Interviewer: What surface of the target does the binder cover?

Designer: A patch of helices, a loop and a strand on an antibiotic biosynthesis monooxygenase from an Alphaproteobacteria bacterium. The structures and binding changes all come from computer prediction, not laboratory measurement.

Interviewer: The target sequence is: MPKIIEKGTPMSQVMIVVEFETKPEHRSQFIDLMREHAERSRRDDGCLQFDLMLPKDDDKHVFLVEKWRDQEALEAHAKGPMPGNTYKDWIVGRKVARGAPAD

The starting antibody Fv is: VH: EVQLVESGGGLVQPGGSLRLSCAASGYDFTIYDIHWVRQAPGKGLEWVARVDPLDEFKSYNQKFKGRFTLSVDNSKNTAYLQMNSLRAEDTAVYYCARGFGSWWGQGTLVTVSS VL: DIQMTQSPSSLSASVGDRVTITCRSSQSVRYSNNINFLHWYQQKPGKAPKLLIYTASNLQSGVPSRFSGSGSGTDFTLTISSLQPEDFATYFCSQSYLEPWTFGQGTKVEIK

This is the structural model for those sequences.
Amino acid sequence: MPKIIEKGTPMSQVMIVVEFETKPEHRSQFIDLMREHAERSRRDDGCLQFDLMLPKDDDKHVFLVEKWRDQEALEAHAKGPMPGNTYKDWIVGRKVARGAPAD
Amino acid sequence: EVQLVESGGGLVQPGGSLRLSCAASGYDFTIYDIHWVRQAPGKGLEWVARVDPLDEFKSYNQKFKGRFTLSVDNSKNTAYLQMNSLRAEDTAVYYCARGFGSWWGQGTLVTVSS
Amino acid sequence: DIQMTQSPSSLSASVGDRVTITCRSSQSVRYSNNINFLHWYQQKPGKAPKLLIYTASNLQSGVPSRFSGSGSGTDFTLTISSLQPEDFATYFCSQSYLEPWTFGQGTKVEIK
């Protein structure tokens, strides 16, 4: 019970999965930027998970897996330093799934 | 060719409302943030708000205290800025811009005057 | 809010001159490594701004190579190596490090 309060609850938590398709000539730049973004984001209040995933046997996509204590924490993060416009010329596109943890 | 075209500006009385449109073409509208930036006559540039068209995340300059709201219609590649409770100091040319301003519209003039 | 201060407010120059404009932020706009969220724009009367330099030192596509940007942290410089007739305009810096995004007051470059 007490530990859940510090991290929020599954009902309050927000999970986000972002799939980026990178341009071949910019893939390494994109990954380097996103490593630094993940490192900074993990220090934000309410960040429970912020992981960069490189798919096995796929050199086109990069995934970002996020979990936040609540919507308020996510919104505070989104108002801070964001690399968004830095990398958008390096990608073909992105897909976003947003929800709550099932457990 | 990338284009951003603002519309919806005009003359309005204090306390009135206007909705500005930013119609985008020539690129995948969902890739870049759309920003609204205004410029009062003879003055500098002031950031108003941004929206990410893909997930519709919106962020506003708190100076406007909820008087302005953003929306998007991805089927029309268009972002909207709803401006309410307008004041004389809101008189400006309003621009929409893509990303870090890699492309800007021509601007639309809003005049708030009795 | 991060204040952006440009210097000078205006200058007069001749075609062919080297022109330097500085921009200082009230706090660091360095994101990480070589990324500073500092951008430079040109604006001519009655026209929208045009991006010249993004992230301190990256030249925007289609911008002549006589434009360059440098600096890190809080102190930044836009340089025009050989001023051309079409460069007479007002120049702005901006930061996108923290919201609200803010602009310098502008530097007007006039023909002598």

Numbering is sequential along each chain. Binder residues are labelled heavy or light, and the rest are the target's. Each variant builds on, and is compared with, the incumbent, the best design so far.

Does light glutamate 99 to glutamine hurt binding?

Designer: No, it's predicted to help, and it's kept. In CDR-L3, the glutamate only grazes target Ala78 and Lys79. Glutamine hydrogen-bonds to Ala78's backbone and rests against Lys79, with a backbone-to-backbone bond there too. Its amide can donate to a carbonyl, as a carboxylate cannot, which probably explains the gain.

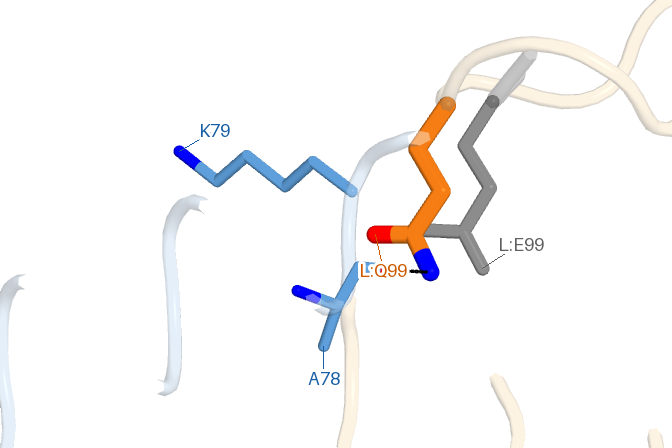
Light glutamate 99 to glutamine beside target Ala78 and Lys79, with the old side chain gray, the new orange and the target's residues blue. These views use one predicted model apiece and draw its polar contacts as dashes; only those that persist from model to model count as bonds in the text.

Interviewer: Any binding benefit from heavy phenylalanine 57 to threonine?

Designer: None. It's a large predicted liability. The CDR-H2 ring lies against target Leu74, Glu75 and Ala78, while threonine merely brushes Arg98. It seems too small to cover that helix face.

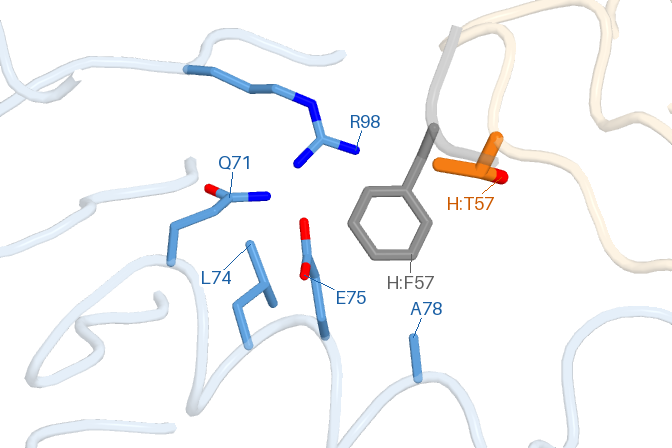
Heavy phenylalanine 57 to threonine, with target Leu74, Glu75, Ala78 and Arg98.

Interviewer: Does the light leucine 98 to arginine variant bind less well than the incumbent?

Designer: No, it's predicted to bind better, and takes over. Leucine, in CDR-L3, skims target Lys79, Gly80 and Pro81. Arginine hydrogen-bonds to Gly80's backbone, so a longer, flexible side chain may reach this loop more easily.

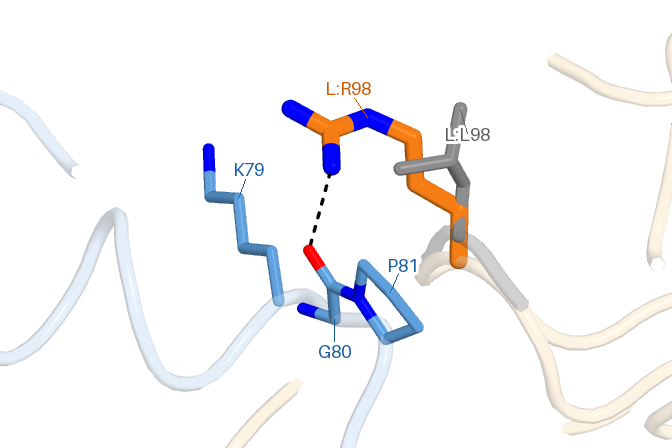
Light leucine 98 to arginine, with target Lys79, Gly80 and Pro81.

Interviewer: Does heavy aspartate 52 to glycine make binding tighter?

Designer: No, far weaker in the prediction. This CDR-H2 aspartate forms a salt bridge with target Arg94, and glycine makes no lasting contact. Losing the charge pair is the likely cause, though glycine may also loosen the loop.

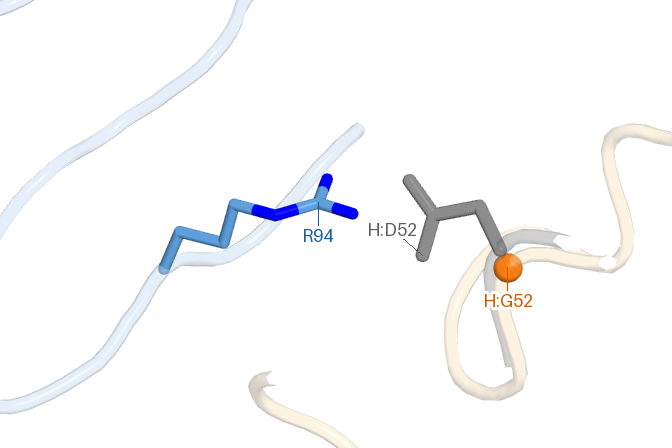
Heavy aspartate 52 to glycine, with target Arg94.

Interviewer: Does heavy isoleucine 31 to tyrosine hurt?

Designer: Yes, predicted binding suffers. In CDR-H1, isoleucine leans on target Lys88. Tyrosine touches Lys88 and Gly93 and hydrogen-bonds to the backbones of Lys88 and Ile91. Those richer contacts don't explain the loss.

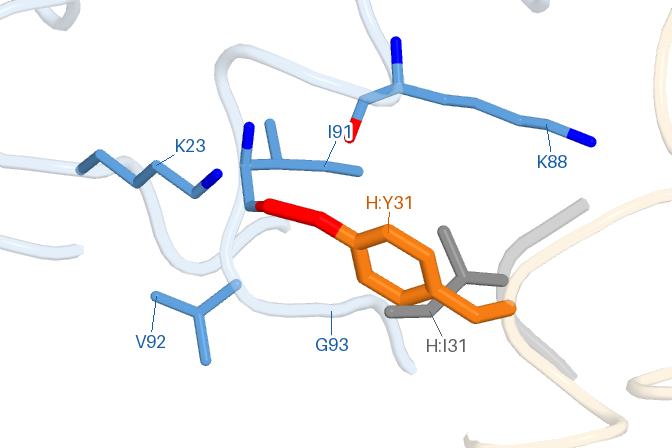
Heavy isoleucine 31 to tyrosine, with target Lys88, Ile91, Val92 and Gly93.

Interviewer: Any benefit from light serine 32 to threonine together with light phenylalanine 37 to leucine?

Designer: Yes, a predicted benefit, and both CDR-L1 mutations stay. Threonine settles against target Glu36, which serine only grazes. Leucine largely gives up the ring's contacts with Pro81, Met82 and Pro83, while light Tyr31 and light Tyr97 pick up Met82. The smaller residue may make room for them, but neither mutation can take the credit alone.

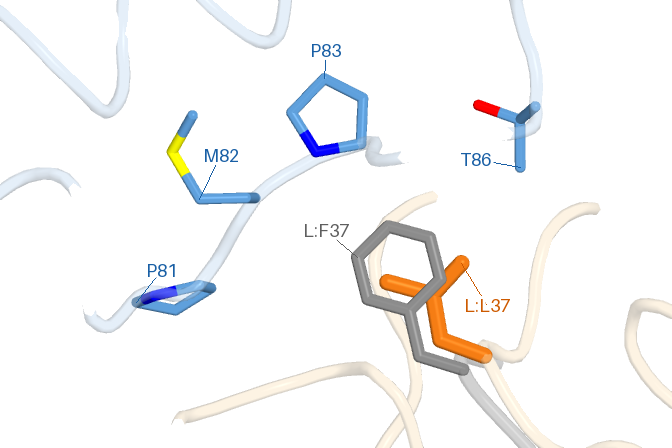
Light phenylalanine 37 to leucine, with target Pro81, Met82, Pro83 and Thr86.

Interviewer: Does the heavy phenylalanine 57 to alanine variant bind less well?

Designer: Yes, less well, as modelled. The contacts with target Leu74, Glu75 and Ala78 vanish, and light Gln99 loses its bond to Ala78. As with threonine, a small side chain apparently can't replace the ring.

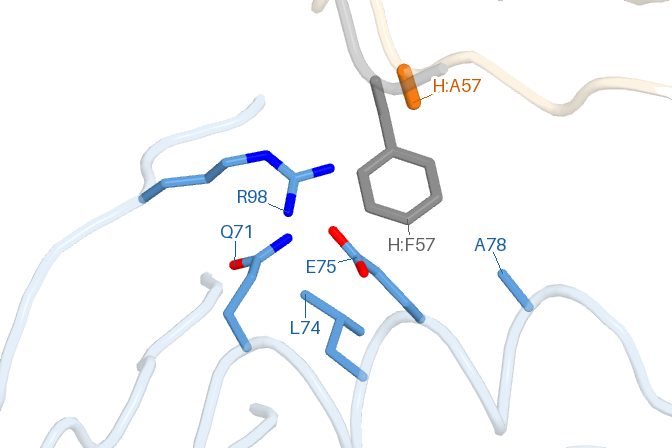
Heavy phenylalanine 57 to alanine, with target Leu74, Glu75 and Ala78.

Interviewer: Does light arginine 98 to methionine bind more tightly than the incumbent?

Designer: No, about as tightly in the prediction, so arginine stays. Here arginine rests on target Pro81, and methionine on Gly80 and Pro81. Both are long and flexible, suggesting that reach matters more than charge.

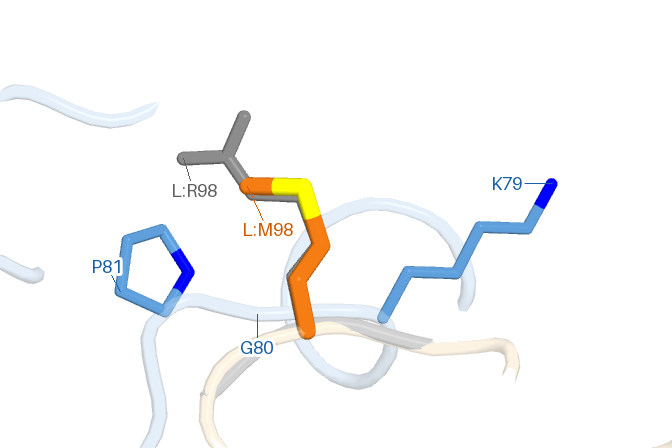
Light arginine 98 to methionine, with target Lys79, Gly80 and Pro81.

Interviewer: Does light tyrosine 31 to tryptophan, with light leucine 37 to aspartate, hurt binding?

Designer: Yes, it's predicted to hurt. The CDR-L1 tyrosine nestles among target Leu33, His37, Arg40 and Pro81 through Pro83, hydrogen-bonding to His37 and, through its backbone, to Arg40. Tryptophan keeps most of the packing but neither bond. Aspartate, like leucine, makes little contact, but puts a charge near Met82. Either mutation could be responsible.

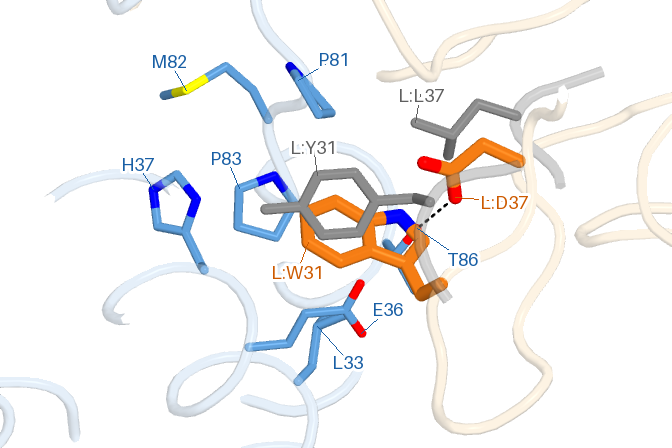
Light tyrosine 31 to tryptophan and light leucine 37 to aspartate, with target Leu33, His37, Pro81, Met82 and Pro83.

Interviewer: Any benefit from heavy isoleucine 31 to phenylalanine?

Designer: Yes, a predicted gain, making a new incumbent. Isoleucine here has a backbone bond to target Arg94. Phenylalanine's backbone bonds to Lys88 instead, and it spreads over Lys88, Ile91, Val92 and Gly93. The gain comes despite heavy Tyr32 losing its bond to Asp89 and heavy Asp33 its salt bridge to Lys88. Tyrosine's setback, on an earlier incumbent, hints that the site prefers a ring without a hydroxyl.

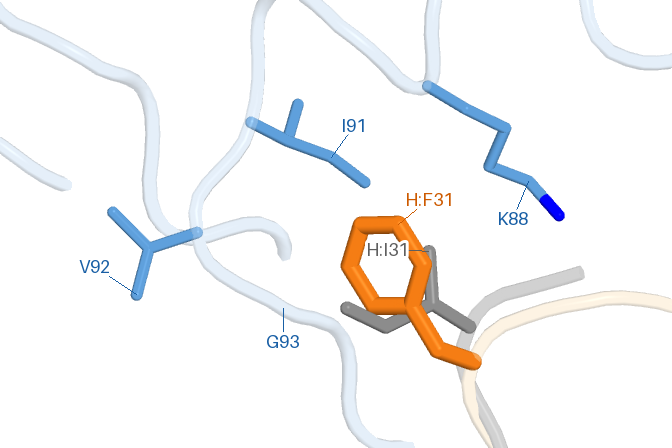
Heavy isoleucine 31 to phenylalanine, with target Lys88, Ile91, Val92 and Gly93.

Interviewer: Does the light tyrosine 31 to glutamine variant bind less well?

Designer: Yes, much less well in the model. Of tyrosine's contacts, glutamine retains only target Pro81, and light Arg30 loses its backbone bond to Arg40. A polar amide probably suits this largely nonpolar hollow poorly.

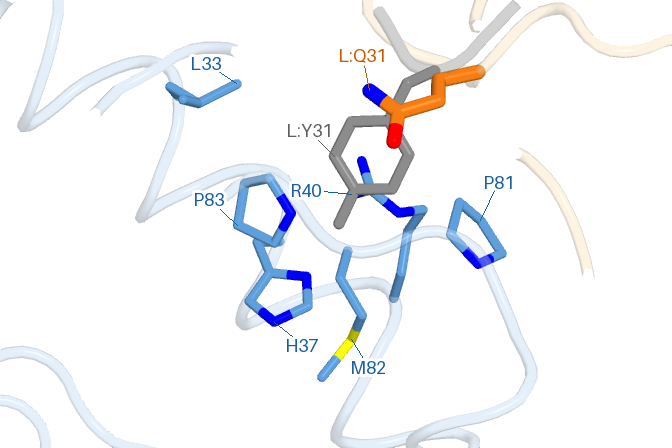
Light tyrosine 31 to glutamine, with target Leu33, His37, Arg40 and Pro81 through Pro83.

Interviewer: Does heavy aspartate 55 to leucine, with light arginine 98 to proline, tighten binding?

Designer: No, predicted binding is far weaker. In CDR-H2, leucine still touches target Val96, but trades aspartate's salt bridge with Arg98 for a backbone bond. Proline gives up Gly80 and Pro81, and may distort CDR-L3. The two effects can't be separated.

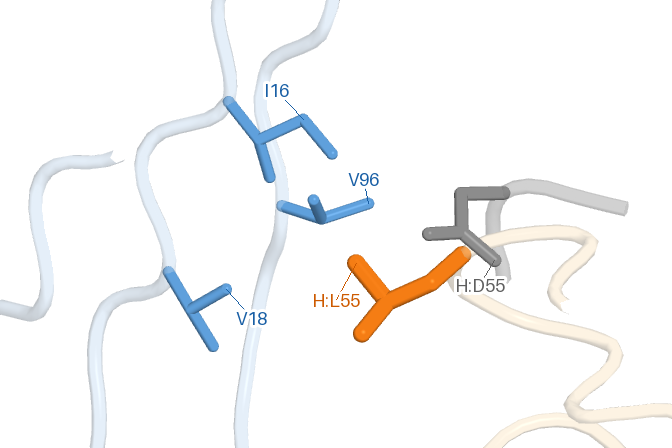
Heavy aspartate 55 to leucine, with the old binder laid onto the new pose, beside target Ile16, Val18 and Val96.

Interviewer: Do heavy threonine 30 to serine and heavy tyrosine 32 to lysine together hurt?

Designer: Yes, they're predicted to hurt badly. In CDR-H1, serine drops threonine's faint contact with target Arg94. Lysine swaps tyrosine's packing against Lys88 for a salt bridge with Asp89. Heavy Asp33 regains its bridge to Lys88, but heavy Phe31 loses its backbone bond there. New charge pairs apparently don't compensate, though the blame can't be assigned to either mutation.

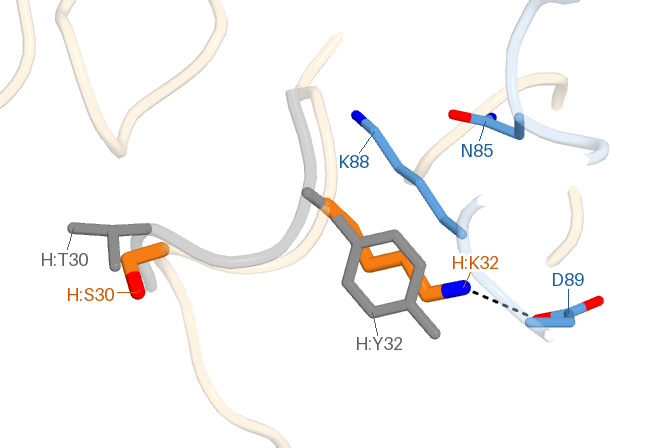
Heavy threonine 30 to serine and heavy tyrosine 32 to lysine, with target Asn85, Lys88 and Asp89.

Interviewer: Any benefit from heavy phenylalanine 100 to aspartate?

Designer: No predicted benefit, no harm, and the incumbent stands. The CDR-H3 ring touches target Asn85 and Thr86. Aspartate keeps Asn85, and heavy Gly99 adds a backbone bond to it. This polar spot seems not to need a ring.

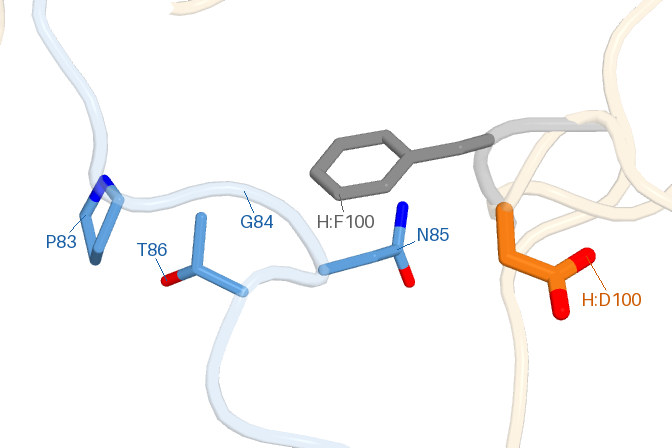
Heavy phenylalanine 100 to aspartate, with target Pro83 through Thr86.

Interviewer: Does the light tyrosine 31 to asparagine variant bind less well?

Designer: Yes, far less well, by prediction. The model can't place this variant reliably, so its contacts are unknown. Presumably a short, polar side chain can't fill tyrosine's place between target His37 and Pro81.

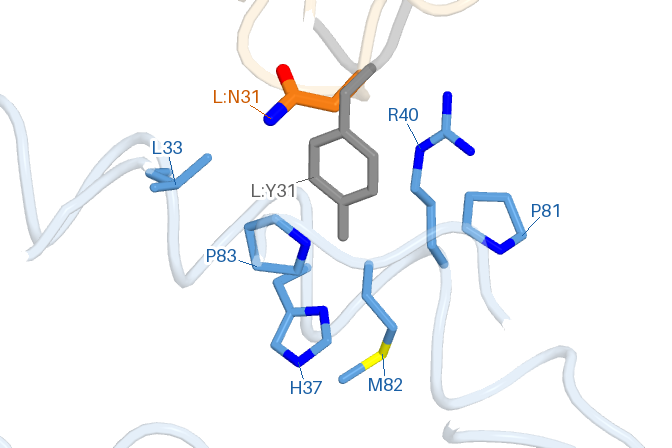
Light tyrosine 31 to asparagine, laid onto the earlier design's pose, with target Leu33, His37, Arg40 and Pro81 through Pro83.

Interviewer: Does heavy phenylalanine 100 to histidine bind more tightly?

Designer: No, about equally in the prediction, so phenylalanine remains. Like aspartate, histidine keeps target Asn85 and lets go of Thr86, again suggesting a tolerant position.

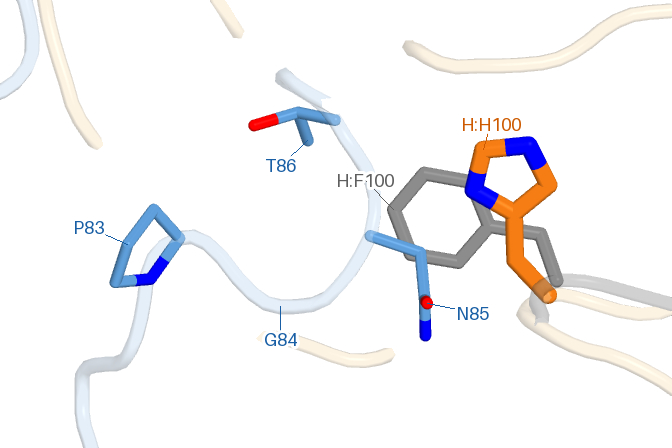
Heavy phenylalanine 100 to histidine, with target Pro83 through Thr86.

Interviewer: Does light tyrosine 31 to glutamine, with light tyrosine 97 to glutamine, hurt?

Designer: Yes, predicted binding drops sharply. Light Gln31 only skims target Pro81 through Pro83 and Thr86. In CDR-L3, light Gln97 keeps Pro81 but loses tyrosine's hydrogen bond to Arg40. The first mutation is very damaging alone, so the second's share is unclear.

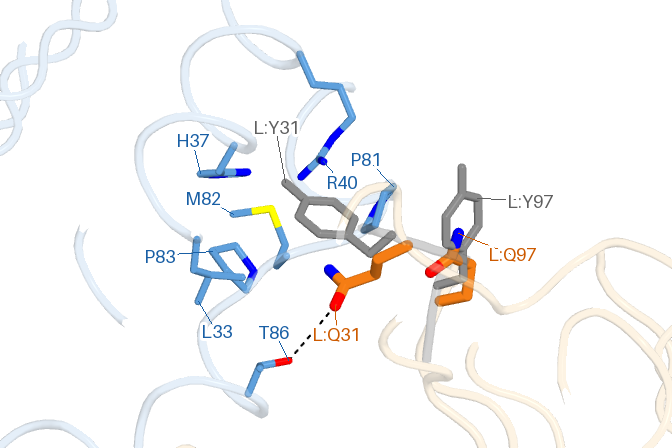
Light tyrosines 31 and 97 to glutamine, with target His37, Arg40, Pro81 through Pro83 and Thr86.

Interviewer: Any benefit from light tyrosine 31 to leucine?

Designer: No benefit, no harm in the prediction, and tyrosine stays. Leucine loses target Leu33, His37 and Met82, but holds Arg40, Pro81 and Pro83, including the backbone bond to Arg40. Set against the amides, this suggests nonpolar bulk matters more than the bond to His37.

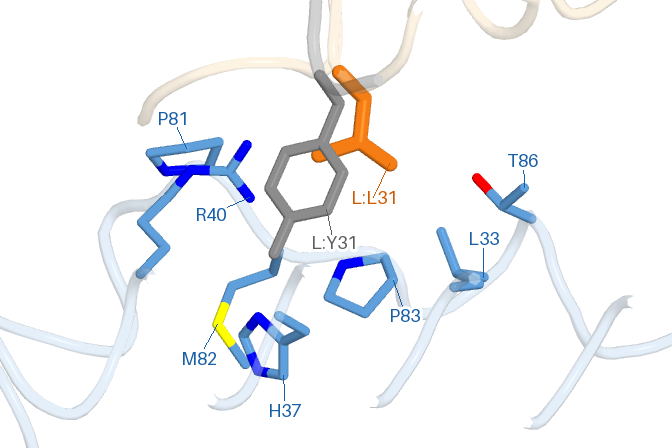
Light tyrosine 31 to leucine, with target Leu33, His37, Arg40 and Pro81 through Pro83.

Interviewer: Which design comes out best overall?

Designer: The one combining heavy Phe31 with light Thr32, Leu37, Arg98 and Gln99. It's predicted to bind far better than the start, with a confidently modelled interface.

Its sequence is: VH: EVQLVESGGGLVQPGGSLRLSCAASGYDFTFYDIHWVRQAPGKGLEWVARVDPLDEFKSYNQKFKGRFTLSVDNSKNTAYLQMNSLRAEDTAVYYCARGFGSWWGQGTLVTVSS VL: DIQMTQSPSSLSASVGDRVTITCRSSQSVRYTNNINLLHWYQQKPGKAPKLLIYTASNLQSGVPSRFSGSGSGTDFTLTISSLQPEDFATYFCSQSYRQPWTFGQGTKVEIK

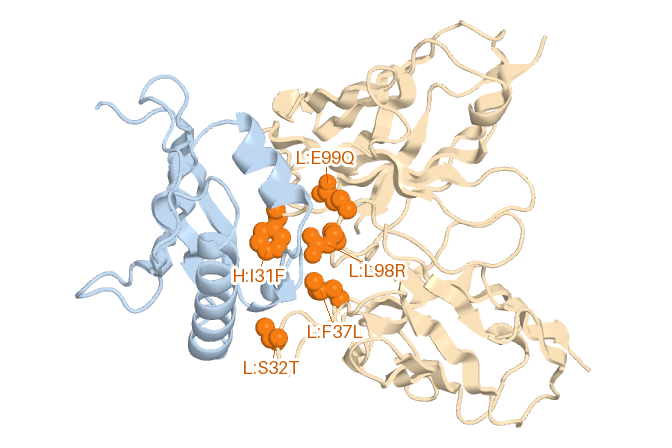
The whole final complex, target pale blue and binder pale orange, with side chains that differ from the start as orange spheres.

Interviewer: What does this target want from a binder?

Designer: The predictions favor nonpolar bulk at three places: phenylalanine at heavy 57 against the target's Leu74 helix, phenylalanine at heavy 31 over Lys88 and Ile91 through Gly93, and tyrosine or leucine at light 31 by Arg40 and Pro81. They favor aspartate at heavy 52 facing Arg94, glutamine at light 99 for the Ala78 backbone, and a long side chain at light 98. Light Thr32 and Leu37 are supported only as a pair, while heavy 100 is forgiving.

They disfavor small residues at heavy 57, glycine at heavy 52, tyrosine at heavy 31 and amides at light 31. Heavy Tyr32 and Asp55 look worth keeping, though that evidence comes from paired mutations. Extra hydrogen bonds or salt bridges alone don't guarantee better predicted binding.